Researcher: This site on a bacterial Knr4/Smi1-like domain-containing protein mixes aromatic rings, greasy patches, exposed backbone and charges. How can a helical minibinder satisfy them together?

Target: MVVEFFKKINKGDYKALKISLTKNQIENLMPFYFEGKEEFILFYLTFNGVYFPKGAKISTESFLDVDEDEYYELELEYIYDIEYILEIKEAIKEQSEEVKKFAETHIPFARNAGGNDFFIEIPTGKIKYVSWEYGIEDGLIEVAPSFKDFCGAIEPW

Starting binder: DERRREVFDALRELSRAVYESPPEDYIRIFDEFAPRILELIEDLPEVRRDFLAARDELGGPSDDPFADFLRALSRVATRVAMQ

Folding the sequences together gives this model.
């Protein structure tokens, strides 16, 4: 079974890290429901963590509404292995009550070089990004409508 | 802020340098970058502890020391970003 996750970035521009997981392992580690979870599971059957040694980016331009013309280009360095997803989801709750509440409905799964995180929103499956310097209220950016769309939009830096 | 940007640039360069190197060079490369990074985070004792702990992953018994190192550096990056 060959599934193409990355549509705009070539095999030489990313590195699969850890041994991939079984479906049961993924479901046990990630019991949260969200729309598009099937694509997330398929991804982790193939990859358990992905590093972009030459850098990567995501433009929100592909996902703008018809009338919208402002977009962001966001750096991406690392898509987490699933064990770290669980660790960081709990660890960031220690920061503040605001972050704790956010982390209850958002799953951190990737970061840029600057330690800012990408999240999957529960239960919508929408992809968000937080610039921690500005906090949740001011630093939140809508990125992509789904995990599948996120992966398909990754470009070389 | 300037210090934060310098830390992140240094961590990125370290990660790339380790990635591009054979495993027998990992510790040497970490030790080449470490003094600058430790200076930049001198006033952040928990961040310094996490950074030095990342070094242990490079020399560890893991099947993939780079992957474990990158995970450990992610803890550093997050702590700096959330300062």
């Amino acid at each position: 079974m060959v599934v193409e996750f990355f549509k705009k970035i070539n095999k030489g521009d990313y590195k699969a890290l850890k041994i991939s997981l079984t479906k049961n392992q993924i479901e046990n580690l990630m019991p949260f429901y969200f729309e598009g979870k099937e694509e997330f599971i398929l991804f982790y059957l193939t990859f358990n963590g992905v590093y972009f040694p030459k850098g990567a980016k995501i433009s929100t331009e592909s996902f703008l509404d018809v009338d919208e013309d402002e977009y962001y280009e966001l750096e991406l360095e690392y898509i987490y292995d699933i064990e770290y997803i669980l660790e960081i989801k709990e660890a960031i709750k220690e920061q503040s009550e605001e972050v704790k509440k956010f982390a209850e409905t958002h799953i951190p799964f990737a970061r840029n070089a600057g330690g800012n995180d990408f999240f999957i929103e529960i239960p919508t499956g929408k992809i968000k990004y937080v610039s921690w310097e500005y906090g949740i209220e001011d630093g939140l950016i809508e990125v992509a409508p789904s995990f599948k769309d996120f992966c398909g939009a990754i470009e070389p830096w | 802020d300037e210090r934060r940007r310098e830390v992140f640039d240094a961590l990125r360069e370290l990660s790339r340098a380790v990635y591009e190197s054979p495993p027998e060079d990992y510790i040497r490369i970490f030790d080449e970058f470490a003094p600058r990074i430790l200076e930049l985070i001198e006033d952040l004792p928990e961040v310094r502890r996490d950074f030095l702990a990342a070094r242990d992953e490079l020399g560890g018994p893991s099947d993939d020391p780079f992957a474990d190192f990158l995970r450990a550096l992610s803890r550093v990056a997050t702590r700096v970003a959330m300062q």

Modeller: All structures and outcomes here are computed, with nothing measured in an assay. Each candidate is compared with the template, the best design so far. Edits always name binder residues.

Researcher: Take R75->W/A81->V/M82->W, in helix 4. R75 pairs with target E87, A81 meets target G115 and W132, and M82 nestles among target I92, Q95, V99 and W132.

Modeller: That is predicted to bind worse. The salt bridge goes, as do contacts with target G115 and V99. Bulkier side chains may fit poorly here.

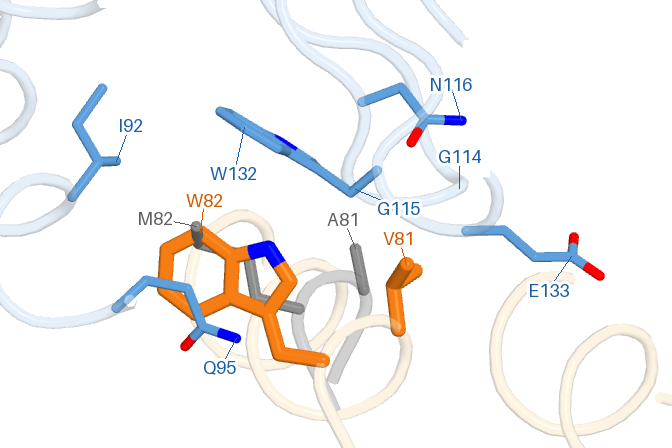
M82->W and A81->V near target I92, Q95 and W132, with old side chains gray, new ones orange and target residues blue. Dashes in these pictures mark polar contacts in a single prediction; the text goes by what most predictions agree on, which may be fewer bonds.

Researcher: What about S15->T/A67->H/T78->S? S15, in helix 1, grazes target Y51. In helix 4, A67 meets target L17 and K18, and T78 brushes target Y84 and I88.

Modeller: This is predicted to be advantageous and becomes the template. T15 rests on target Y51, and H67 hydrogen-bonds to target D81. Either could help, but neither is tested alone.

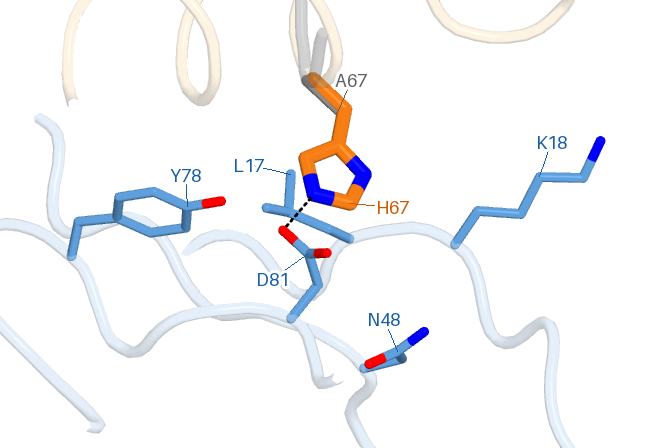
A67->H beside target L17, K18 and D81.

Researcher: And R4->K/S78->R? R4, in helix 1, skims target E133, while S78 skims target Y84, I88 and I92.

Modeller: It is predicted to be tolerated, with no gain, so the template stays. R78 reaches target I92 and W132, but binder R75 loses its salt bridge, perhaps offsetting that.

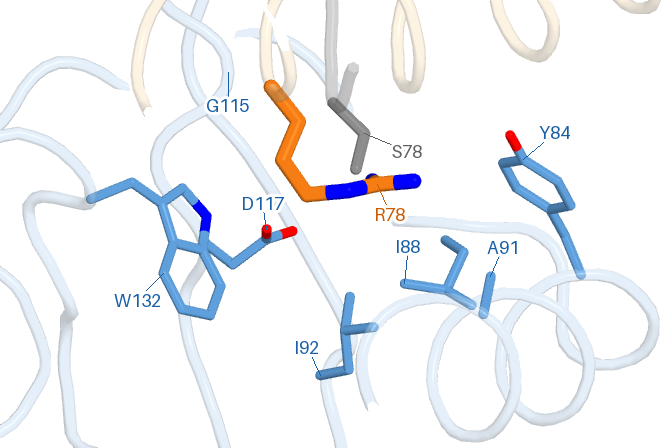
S78->R near target I92 and W132.

Researcher: Consider T15->S/Y19->H/S74->G. T15 touches target Y51, and Y19 lies against target K15, Y51 and P53. S74, in helix 4, contacts target Y78, Y84 and R111.

Modeller: Predicted binding is far weaker. H19 keeps its neighbors, but S15 only grazes target Y51, and G74 retains just a backbone hydrogen bond to target R111. Glycine may also loosen the helix.

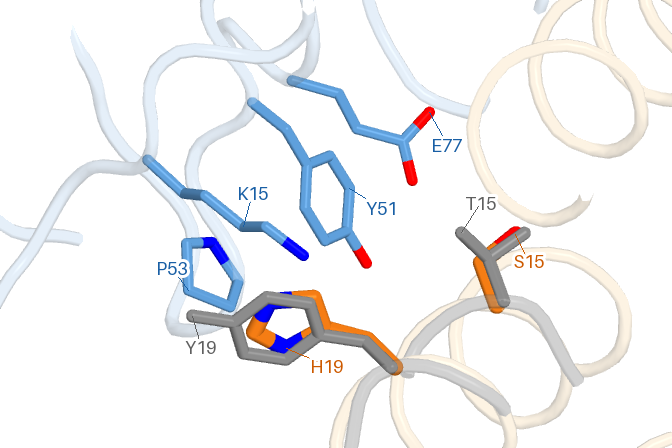
Y19->H and T15->S beside target K15, Y51 and P53.

Researcher: How does R16->A/F66->M fare? R16 hydrogen-bonds to the backbone of target P53, and F66, in helix 4, leans on target Y51.

Modeller: The pair is computed to be unfavorable. Alanine cannot make that bond, and methionine hardly reaches target Y51, so both losses may count.

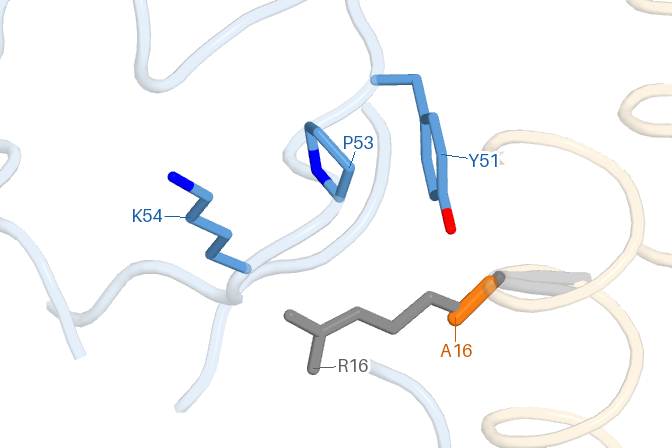
R16->A near target Y51, P53 and K54.

Researcher: Suppose R16->W/S74->E, replacing that same arginine and the serine that hydrogen-bonds to target R111?

Modeller: It is predicted to be severely damaging, and no reliable binding arrangement emerges. Glutamate might complement arginine, but may be too long here. Tryptophan could equally be responsible.

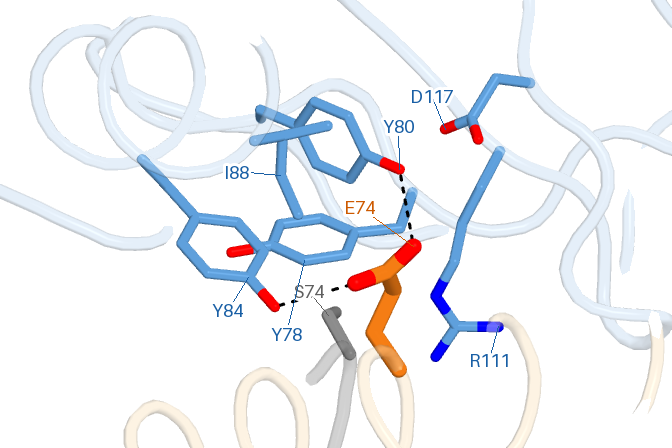
S74->E among target Y78, Y84 and R111.

Researcher: What of L70->Y/S74->F? L70 sits against target Y51 and Y78, a helical turn from S74 and its partners, target Y84 and R111.

Modeller: This candidate is predicted to bind far worse, and its placement is uncertain. Two added rings plausibly crowd a surface already lined with tyrosines.

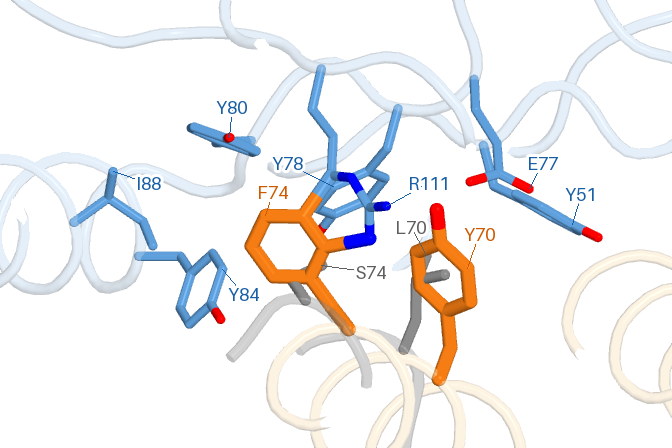
S74->F and L70->Y near target Y51, Y78 and Y84.

Researcher: Take F66->Y/S78->N/M82->K. F66 rests on target Y51, S78 brushes target I88, and M82 occupies the patch around target I92 and V99.

Modeller: That is computed to be strongly unfavorable. Y66 keeps its contact, and N78 hydrogen-bonds to target Y84. K82 pairs with target D117 but leaves I92 and V99, suggesting that charge substitutes poorly for hydrophobic packing.

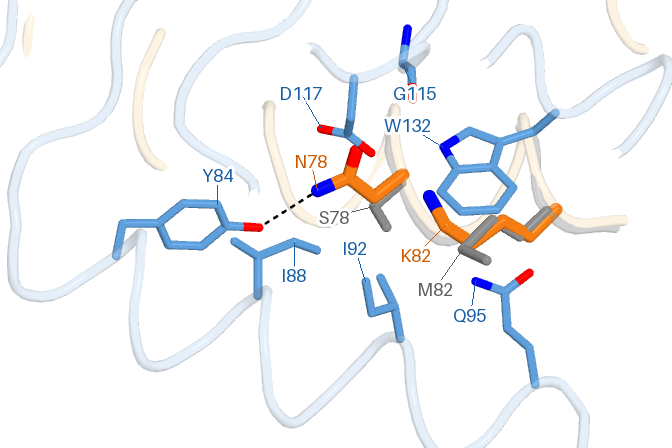
M82->K and S78->N near target Y84, I92 and D117.

Researcher: And R12->E/R71->K/A81->P? R12, in helix 1, forms a salt bridge with target E75, and R71, in helix 4, with target D81. A81 adjoins target G115 and W132.

Modeller: It is predicted to bind much more weakly. E12 faces like charges at target E75 and E77, K71 pairs with target E83 instead, and P81 loses both neighbors. Repulsion and helix distortion by proline are plausible causes.

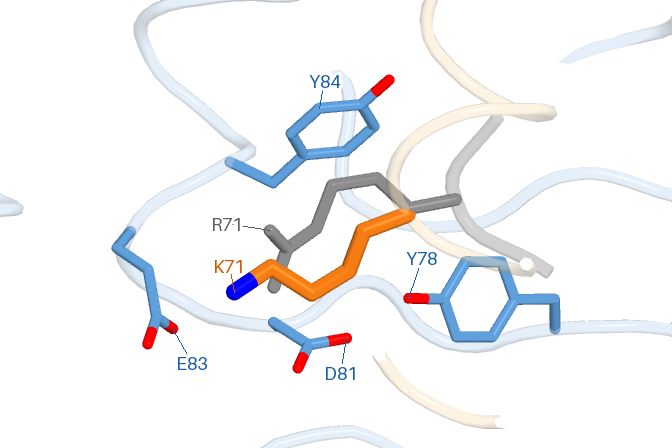
R71->K beside target D81, E83 and Y84.

Researcher: How about R4->E/Y19->H/R71->Q? R4 is near target E133, Y19 covers target Y51 and P53, and R71 contacts target D81 and Y84.

Modeller: Together they are predicted to be very damaging. E4 puts acid beside acid, and Q71 reduces a salt bridge to a hydrogen bond. H19 again keeps its neighbors, so contacts leave its role unexplained.

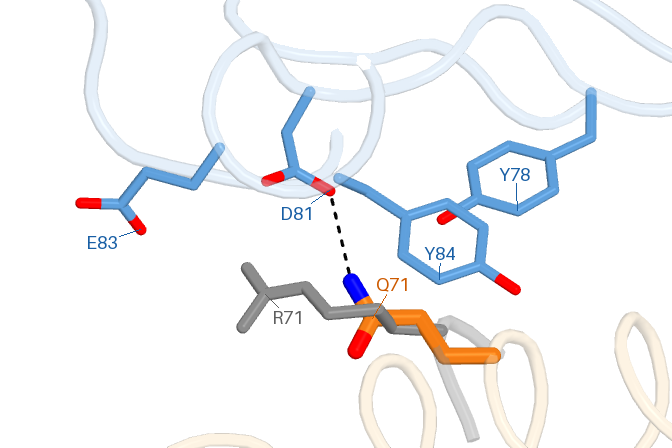
R71->Q beside target D81 and Y84.

Researcher: Consider L70->E/R71->K/S78->E. L70 spans target Y51 and Y78, R71 pairs with target D81, and S78 skims target I88 and I92.

Modeller: Binding is predicted to be far worse, with no dependable docking position. Burying carboxylates against rings and isoleucines would probably cost their hydration.

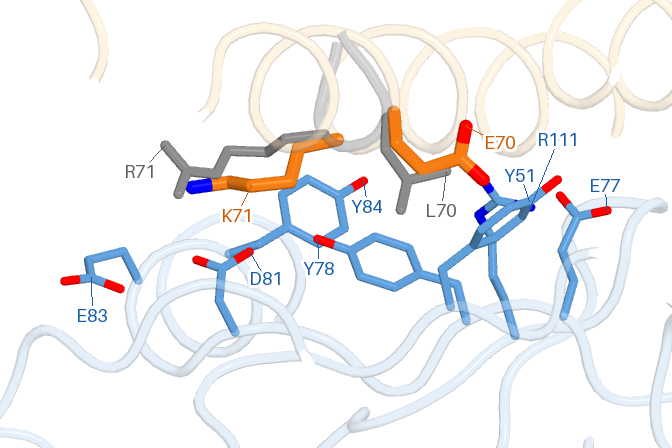
L70->E and R71->K, overlaid on the earlier design's pose, near target Y51, Y78 and D81.

Researcher: What about F8->L/D64->E/R75->D? F8, in helix 1, covers target A113 and G114, loop residue D64 grazes target K18, and R75 pairs with target E87.

Modeller: The set is computed to be highly unfavorable. L8 keeps only target G114, and E64 brushes target L17. D75 pairs with target R111, while binder S74 stops packing there, so the new bridge may disturb the fit.

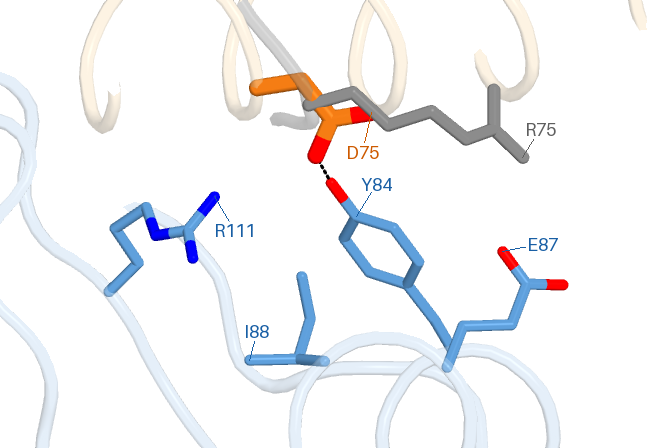
R75->D near target Y84, E87 and R111.

Researcher: And Y19->A/H67->V? Y19 touches target K15, Y51 and P53, while H67 touches target L17 and hydrogen-bonds to target D81.

Modeller: This is predicted to bind far more weakly. A19 reaches only target Y51, and V67 meets target L17 and K18 but cannot make the hydrogen bond. Both losses probably matter.

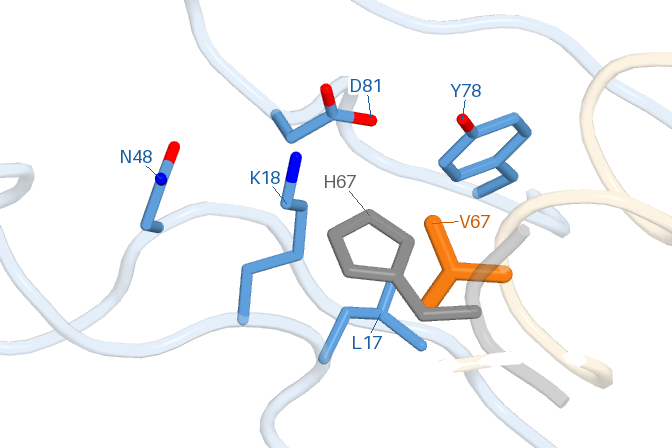
H67->V beside target L17, K18 and D81.

Researcher: Take F8->S/E13->D, in helix 1. F8 lies on target A113 and G114, and E13 has no lasting target contact.

Modeller: It is predicted to bind more tightly and becomes the template. S8 hydrogen-bonds to the backbone of target G114, and binder D1 and R4 engage target E133. A hydroxyl may suit this loop better than a ring, though an indirect effect of D13 remains possible.

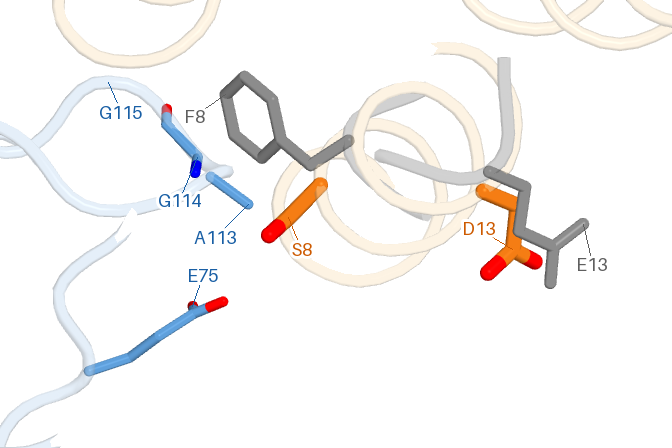
F8->S and E13->D, with target A113, G114 and G115.

Researcher: How does S8->F/S78->T fare? S8 bonds to target G114, and S78 brushes target I88, I92 and G115.

Modeller: Restoring these residues is predicted to be damaging. T78 settles against target I88, while F8 trades the hydrogen bond for packing. That supports serine at position 8 without isolating it.

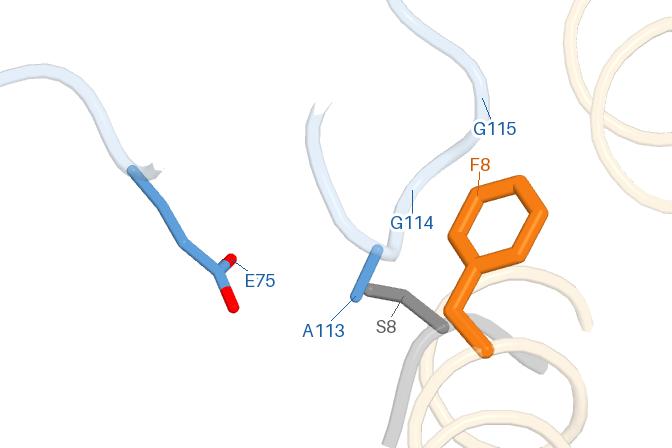
S8->F beside target A113 and G114.

Researcher: What of L11->T/R75->G/A81->Q? L11, in helix 1, grazes target A113, R75 makes a backbone hydrogen bond with target Y84, and A81 meets target G115 and W132.

Modeller: That is predicted to bind much worse. T11 changes little, and G75 hardly contacts target Y84. Q81 leaves target W132 and bonds to target G114, which binder S8 releases. The two may compete, and glycine may weaken helix 4.

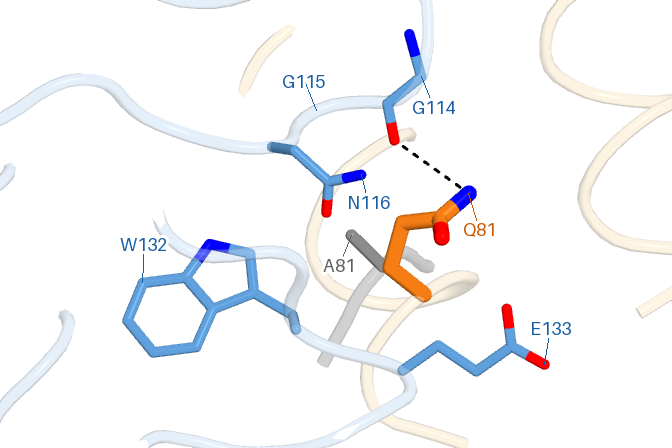
A81->Q near target G114, G115 and W132.

Researcher: Which design is best overall, and what does this target want?

Modeller: The one carrying F8->S/E13->D/S15->T/A67->H/T78->S, which is predicted to bind better than the start, with a confidently modelled interface.

Final binder: DERRREVSDALRDLTRAVYESPPEDYIRIFDEFAPRILELIEDLPEVRRDFLAARDELGGPSDDPFHDFLRALSRVASRVAMQ

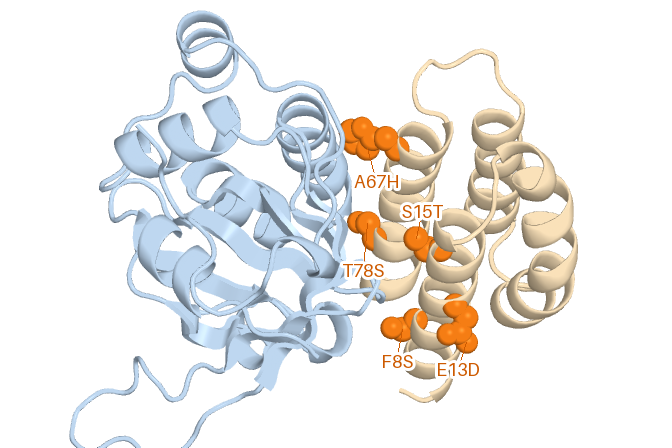
The final complex, with the target pale blue, the binder pale orange and changed side chains as orange spheres.

Modeller: With the caution that edits come in groups, the predictions favor ringing target Y51 with the packing side chains T15, Y19, F66 and L70, and placing flexible, hydrophobic M82 against target I92, V99 and W132. They favor donors facing acids, with R12 at target E75 and both H67 and R71 at target D81, while S8 and R16 bond to target backbone. Binder positions 74 and 81 appear to need small side chains, serine and alanine. The predictions disfavor bulk at those two positions, acids facing acids, charge on greasy patches, and glycine or proline in helix 4.